Side-chain swaps in a minibinder against SycN

The target is the type III secretion chaperone SycN from Hyphomicrobiales: MASLSSAALVTVETFAGAMGLPARASADGSYAFRFARSGTLSITPASDDRVVMSLAWMPERRDASGPRQLLAAATHDPATGRYLHTGMAPDGSFVAAVNLDQRHLDLPTLDQWLRRLLDLRSAFG

The starting minibinder is: SKEEQIEEFIQKNKLFMKDVVGMTDEEIEKVLEENLKVDDKKPKVTIPFTHKGKSWNLLYPFQ

Structure prediction before any mutation:
């Protein structure tokens, strides 16, 4: 079972504090932060070395244009060298996500990726 | 071309399944084989599949 390291937990708690939000862990060891308009941000341990940072939101439209736009948005991010993933969660939510190195998880990295995920989200209305 | 766009979208789905969902290459290929048959004439935008008791969606927004 994957879990966040002690250093990653401190970083996530500090990140939550900077946003004025509680840091509450789920049974799977993930942390979720609800934004009123943008959706739910999650920080989920994927392995000992990796964490997935994702933003999930429910699409307003149900036609094929949304999933097409979503898949088109997935791309390699040259500034960070990470791949920005997109997909659909089990509940039908659209997801934008990045897989990050847990050993280099720090506040600037979380802040940078939060902005990037929110920018992507904003293209969907 | 349409074939190039289809291949690109399949690759994006594979990356999501691998790096976000956490599936193995073998699990990913099985899902693709079961859901992307050449003779399927009914286009679907989302194709549900199950992994470890959870329902997920393969995005296939083609005709």
């Amino acid at each position: 079972m994957a879990s966040l390291s002690s250093a990653a937990l401190v970083t996530v708690e500090t990140f939550a504090g900077a946003m004025g939000l509680p840091a509450r862990a789920s049974a799977d060891g993930s942390y979720a932060f609800r934004f009123a308009r943008s959706g739910t941000l999650s920080i989920t341990p994927a392995s000992d070395d990796r964490v997935v940072m994702s933003l999930a939101w429910m699409p307003e439209r149900r036609d094929a244009s949304g999933p097409r736009q979503l898949l088109a948005a997935a791309t390699h991010d040259p500034a960070t060298g990470r791949y920005l993933h997109t997909g659909m969660a089990p509940d039908g939510s659209f997801v934008a996500a990045v897989n990050l190195d847990q050993r280099h998880l720090d506040l600037p990295t979380l802040d940078q990726w939060l902005r990037r995920l929110l920018d992507l989200r904003s293209a969907f209305g | 071309s349409k074939e190039e766009q289809i291949e690109e979208f399949i690759q994006k789905n594979k990356l999501f399944m691998k790096d976000v969902v956490g599936m193995t290459d073998e699990e990913i290929e099985k899902v693709l084989e079961e859901n992307l048959k050449v003779d399927d004439k009914k286009p679907k935008v989302t194709i549900p599949f199950t992994h470890k008791g959870k329902s997920w969606n393969l995005l296939y927004p083609f005709q």

Nothing here was tested in a lab, so all structures and all effects on binding are a model's predictions.

What does V20L+T46V do to the starting binder? Prediction: The variant is far less likely to bind, by the model. Binder V20, in the first helix, rests against target H85 and A97, while T46, in the second strand, touches target M88. After the swaps there is no reliable pose. Leucine may be too long for its site, but either swap could be responsible. The starting design remains the current lead.

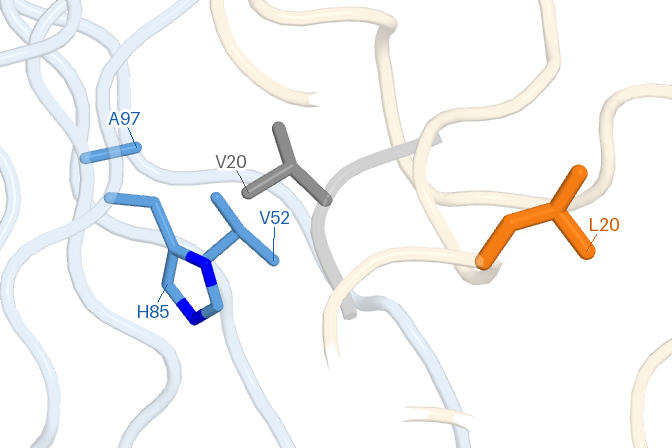
V20L near target V52, H85 and A97, overlaid on the earlier pose, with the old side chain gray, the new one orange and target residues blue. In every panel, a dashed line is a polar contact in that particular model; the text counts only contacts that most of the models share.

How does V20Q+S55M+P61N compare with the current lead? Prediction: Affinity is much lower, and the model cannot place the binder with confidence. Glutamine puts a polar amide where valine meets target H85 and A97. In the binder's third strand, S55 only grazes target P90, but P61 lies against target R68 and L71. Losing nonpolar packing at binder positions 20 and 61 is a plausible cause.

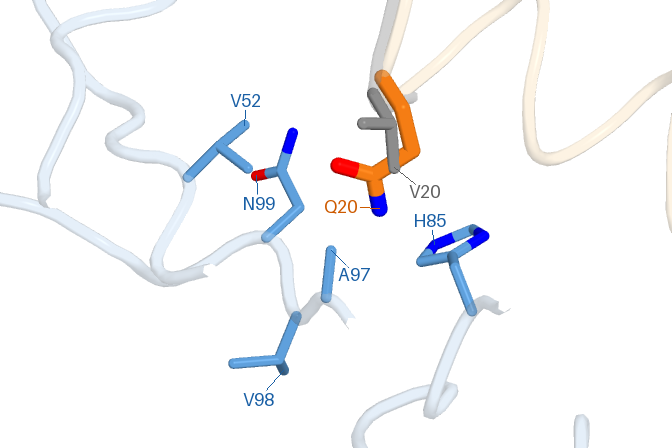
V20Q overlaid on the earlier pose, near target H85, A97 and N99.

What follows from K12I+P43G? Prediction: Binding becomes more likely, and this variant becomes the current lead. Binder K12, in the first helix, hydrogen-bonds to the backbone of target L71, A72 and A74, whereas isoleucine only packs against L71. Binder position 43, in the second strand, makes no lasting target contact either way. Elsewhere, binder N57 gains a backbone hydrogen bond with target M88, S55 and N57 settle against target P90, and V45 leaves target A64 and P67. Glycine may let the strands rearrange, though neither swap is tested alone.

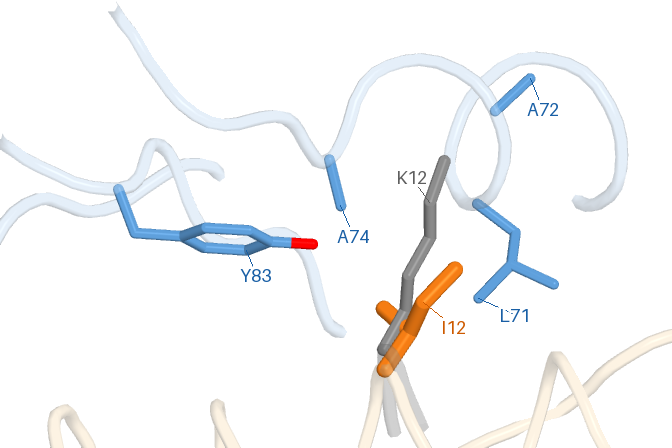
K12I beside target L71, A72, A74 and Y83.

And N57D+L58V, in the binder's third strand? Prediction: The modelled affinity falls. Aspartate keeps the backbone bond with target M88 and the packing on P90, and valine still touches target G87. Farther along, binder P61 loses target P67 and binder Q63 loses target R68. The contacts at the swapped positions do not explain the drop.

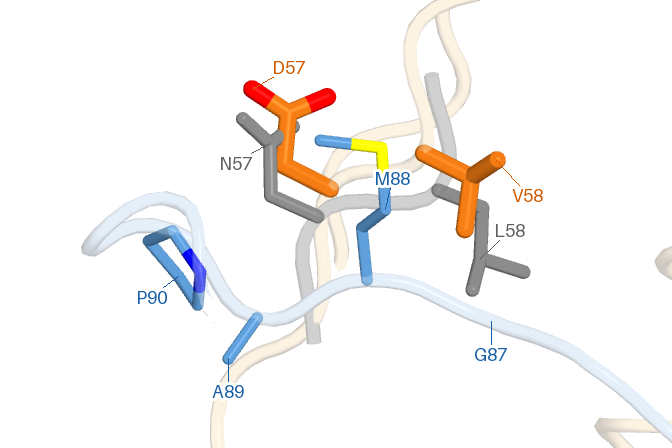
N57D+L58V with target G87, M88, A89 and P90.

What is the effect of F16N+D19N+S55L? Prediction: The model finds binding far less likely and gives no dependable pose. In the current lead, the helix residue F16 covers target T86 and G87, D19 touches target H85 and bonds to N99 through its backbone, and binder S55 meets target P90. Glycine has no side chain and leaves room for a ring, which a small, polar asparagine probably cannot fill. The other swaps may contribute.

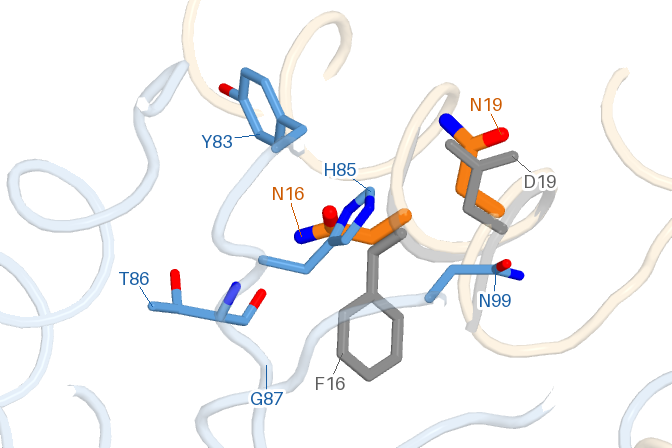
F16N+D19N overlaid on the earlier pose, near target H85, T86, G87 and N99.

Where does I12K+P61V+F62W leave the design? Prediction: Computed affinity is much higher, making this the current lead, with G43 retained. The restored lysine hydrogen-bonds to the backbone of target L71 and A74 and packs against both. Its amine likely suits the carbonyls exposed where that target helix ends. Binder V61 keeps proline's contact with target A64 and its backbone bond to R68, but not its packing on P67 and R68. In the following loop, W62 adds a backbone bond to target R68. The swaps share the credit.

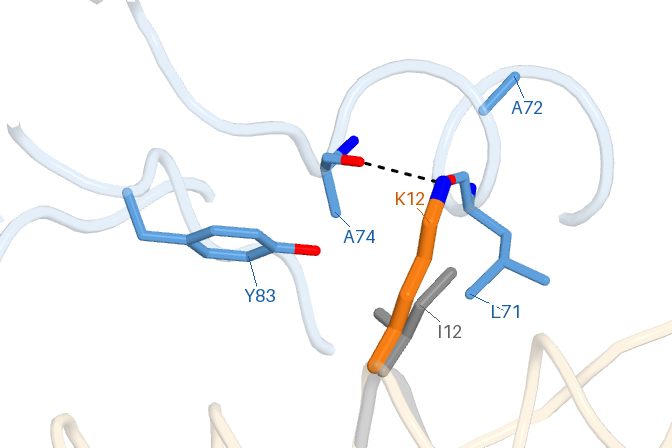
I12K beside target L71, A72, A74 and Y83.

How does K12E+Y60L fare? Prediction: Its chance of binding drops sharply in the model. Glutamate still touches target L71 and finds a hydrogen bond to Y83, but it loses the bonds to the target backbone, as a carboxylate cannot donate to carbonyls. In the third strand, leucine touches target R68 and L71 just as tyrosine does. The charge reversal is the more visible suspect, though the smaller side chain at binder position 60 may matter too.

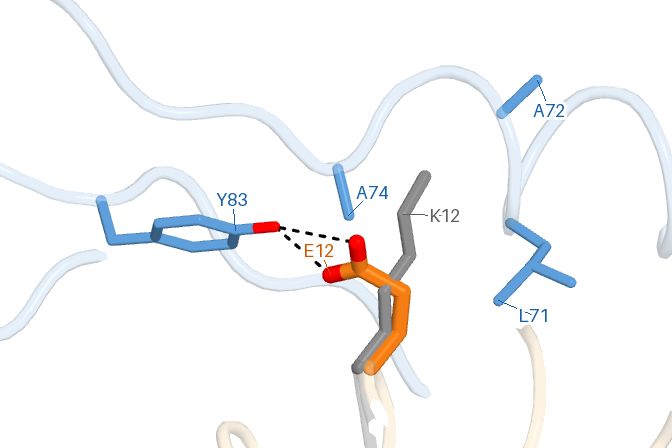
K12E with target L71, A72, A74 and Y83.

What happens with Y60P+V61I? Prediction: Expected affinity is lower than the current lead's. Binder position 60 moves from target R68 and L71 to P67 and M88. Isoleucine reaches target L71 but gives up A64 and the backbone bond to R68, while binder L59 takes up target L70, L71 and G87. Proline lacks a backbone NH and fits strands poorly, so it may push this segment out of alignment.

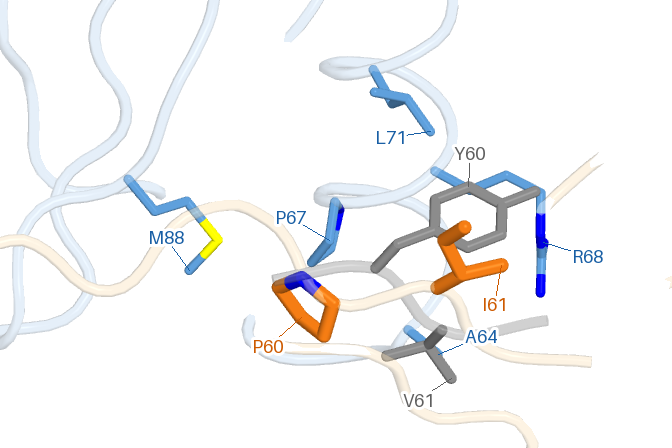
Y60P+V61I among target A64, P67, R68, L71 and M88.

What about K12I+N13T+W62E? Prediction: Binding is much less likely, and no convincing pose emerges. The swaps remove the lysine that bonds to target L71 and A74, change a helix residue that only brushes target L71 and T86, and replace the tryptophan whose backbone bonds to target R68. Isoleucine at binder position 12 appeared in an earlier lead, so it does not by itself rule out a pose.

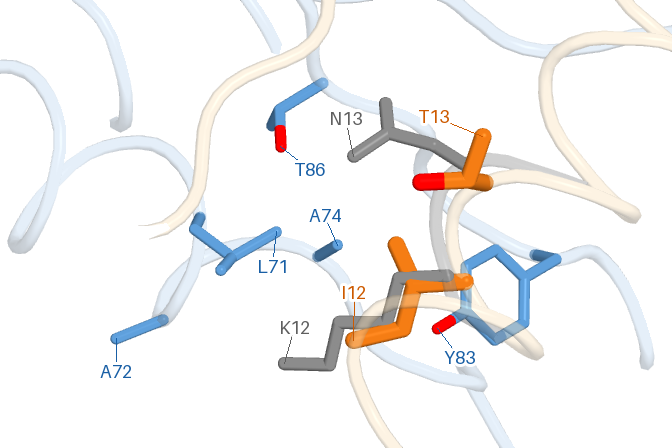
K12I+N13T near target L71, A74, Y83 and T86.

How does the model judge L58F+V61P+W62F? Prediction: Affinity rises, and the variant takes over as the current lead. Binder F58 lies on target G87, as leucine did. P61 keeps the backbone bond to target R68 and packs against A64, P67 and R68, although F62 loses its predecessor's bond. Binder F16 also gains target H85 and V95, and Q63 regains R68. Broader packing may explain the gain. Reverting positions 61 and 62 without harm hints that lysine drove the previous improvement.

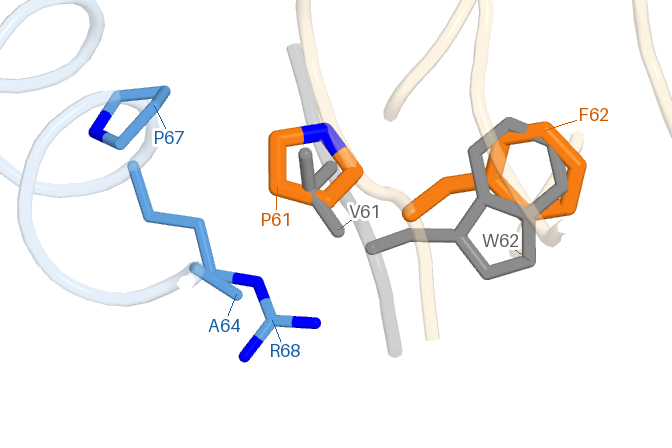
V61P+W62F beside target A64, P67 and R68.

What comes of F9L+Y60W+Q63M? Prediction: A large fall in modelled affinity. Leucine in the binder's helix still touches target L71. Tryptophan spreads across target P67, L70, L71, G87 and M88 but leaves R68, which M63, at the binder's tip, hardly reaches. Binder L59 loses target P67 and M88, and S55 loses P90. The bulky ring may displace its neighbors, so wider contact at one position need not help the whole interface.

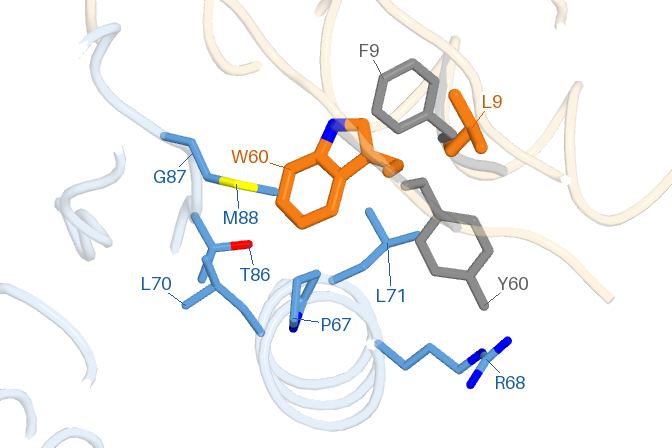
F9L+Y60W with target P67, R68, L70, L71, G87 and M88.

How does F16Q+W56R compare? Prediction: This variant is far less likely to bind, with no pose the model trusts. Binder F16 sits against target H85, T86, G87 and V95, whereas W56, in the third strand, only skims target M88, P90 and V95. A polar side chain at position 16 again accompanies a lost pose, suggesting that the ring is an anchor. Losing tryptophan could also unsettle the binder's fold.

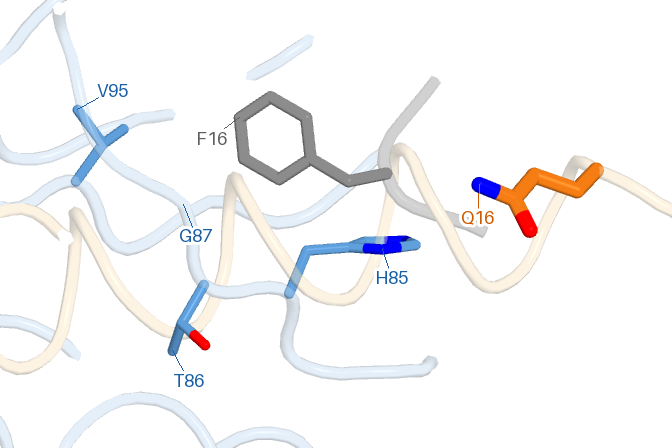
F16Q overlaid on the earlier pose, near target H85, T86, G87 and V95.

What does K12I+L15F+Q63K do? Prediction: It lowers the computed affinity. Isoleucine again keeps only the packing on target L71. In the same helix, F15 adds target H85 to leucine's contact with Y83, but binder F16 loses target V95. K63 has little contact with target R68, which shares its charge. The extra ring apparently does not make up for these losses.

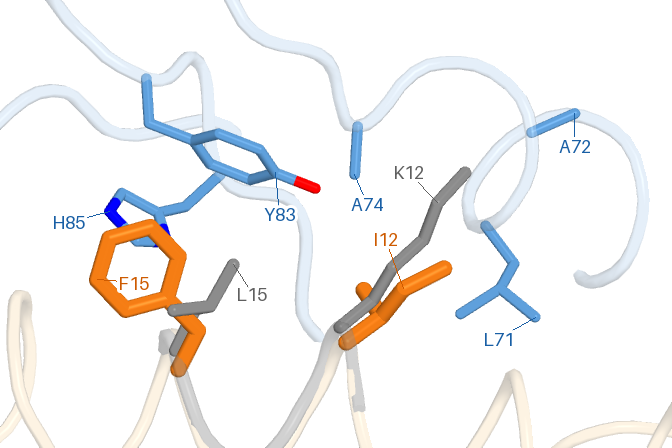
K12I+L15F near target L71, A74, Y83 and H85.

What is the outcome of F9M+F16Q+F58H? Prediction: The model rates binding far less likely and cannot settle on a pose. The replaced phenylalanines cover target L71 (binder F9), the strand around target T86 (F16) and target G87 (F58). The result fits a need for nonpolar cover on that strand, but does not single out one swap.

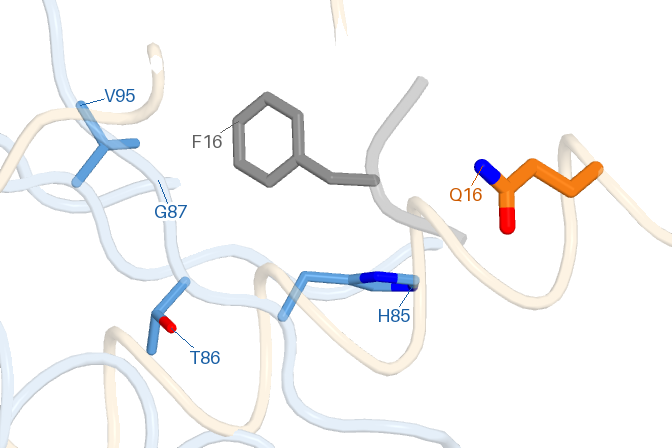
F16Q laid over the earlier pose, with target H85, T86, G87 and V95.

Where does N13S+D40P+F58L stand? Prediction: Affinity is about the same, and the current lead is kept. Serine gives up only a glancing touch on target L71 and T86, and binder position 40, in a loop, has no steady target contact with either residue. Leucine still covers target G87, although binder F16 loses target H85 and V95. A ring at position 58 therefore seems optional.

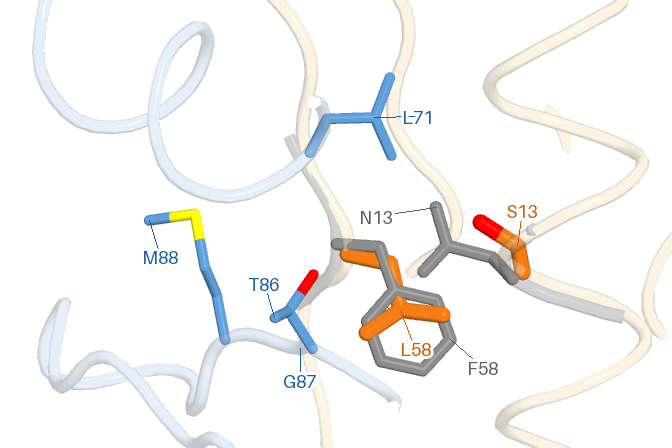
N13S+F58L with target L71, T86, G87 and M88.

And N13D+L15H? Prediction: The modelled likelihood of binding hardly moves, so the current lead stays. Binder D13 just brushes target T86. H15 keeps leucine's contact with target Y83 and adds H85. These helix positions probably lie at the rim of the interface, where polar groups can stay in contact with water.

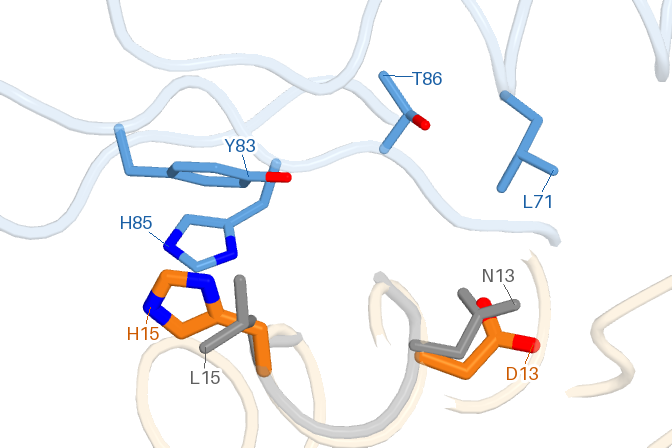
N13D+L15H with target L71, Y83, H85 and T86.

What results from E8M+L59D+Y60Q? Prediction: Expected affinity is far lower. In the helix, methionine only grazes target L71, as glutamate does. In the third strand, D59 keeps target M88 but loses P67, and Q60 keeps L71 but loses R68. Binder P61 and Q63 also let go of target R68. Charged and polar groups likely suit this largely nonpolar patch poorly, loosening the end of the strand.

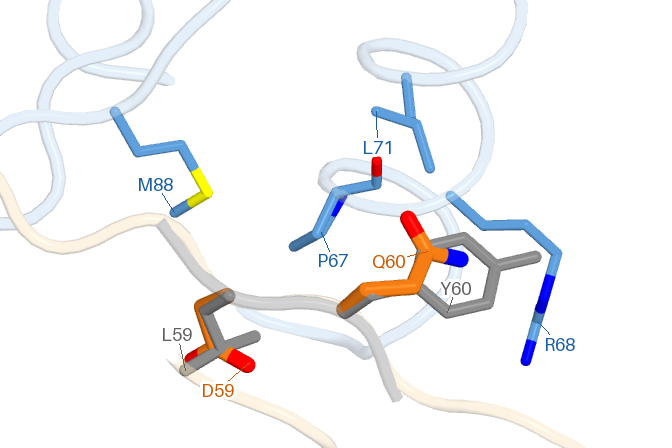
L59D+Y60Q with target P67, R68, L71 and M88.

How does F9M+Q63R fare? Prediction: It is less likely to bind, by the model. Methionine keeps the contact with target L71. Where binder Q63 packs against target R68, arginine brings a second positive charge close to it. Repulsion is a reasonable explanation, though losing the ring at binder position 9 may also cost something.

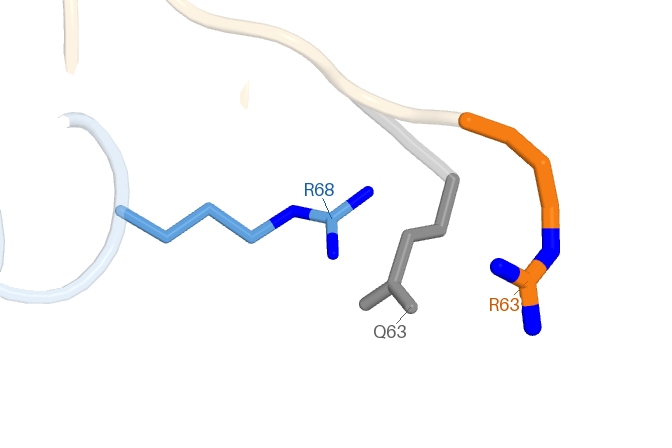
Q63R beside target R68.

What is the effect of K12F+S55I? Prediction: Computed affinity drops steeply, and the pose becomes uncertain. Phenylalanine cannot make lysine's hydrogen bonds to the backbone of target L71 and A74, and isoleucine adds bulk where binder S55 meets target P90. Every larger residue tried at position 55 accompanies a lost pose, though always alongside other swaps.

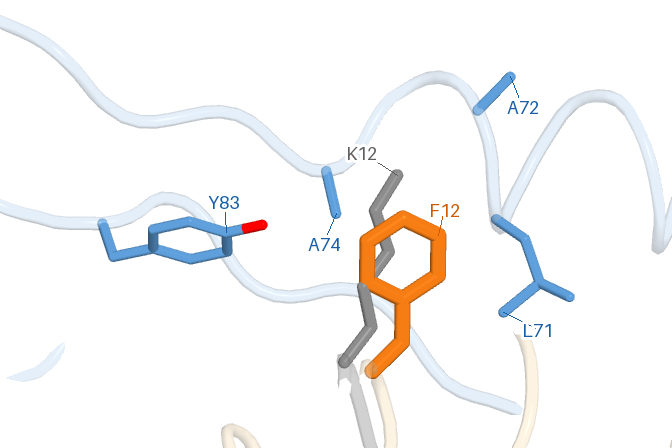
K12F with target L71, A72, A74 and Y83.

The best design overall is the lead produced by L58F+V61P+W62F: SKEEQIEEFIQKNKLFMKDVVGMTDEEIEKVLEENLKVDDKKGKVTIPFTHKGKSWNFLYPFQ

It differs from the start only by P43G+L58F, yet its predicted affinity is much higher and its modelled interface is confident. Since leucine also serves at position 58, G43 may matter more, perhaps through the shape of the binder's strands, but no variant isolates it.

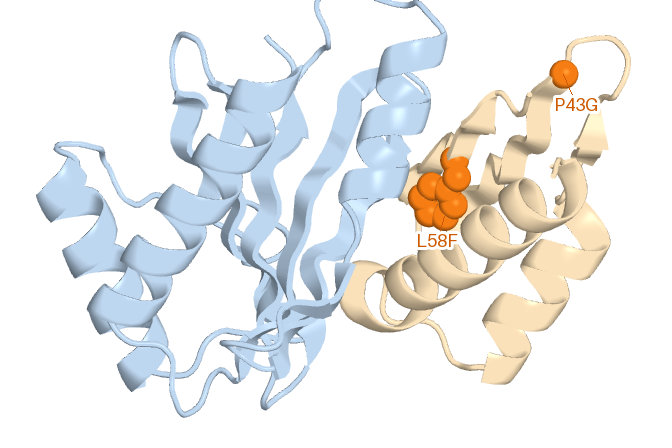
The whole final complex, with the target pale blue, the binder pale orange and side chains that differ from the start as orange spheres.

Against SycN, the predictions favor a binder helix and strand that together cover target L71 and the strand around G87. On the helix, they favor F9 against target L71, K12 donating hydrogen bonds to the backbone of target L71 and A74, aromatic F16 over target H85, T86, G87 and V95, and compact V20 against target H85 and A97. Binder D19 adds a backbone bond to target N99, while positions 13 and 15 tolerate polar residues.

On the strand, they favor small S55 beside target P90, N57 pairing its backbone with target M88, and leucine or phenylalanine at 58 over target G87. Binder L59, Y60 and P61 supply packing across target A64, P67, R68, L71 and M88, and neutral Q63 rests against R68.

With the caution that every swap was tried in combination, the predictions argue against polar residues at binder positions 16 and 59, larger ones at 20 and 55, replacing K12 or Y60, and placing a positive charge at 63 beside target R68.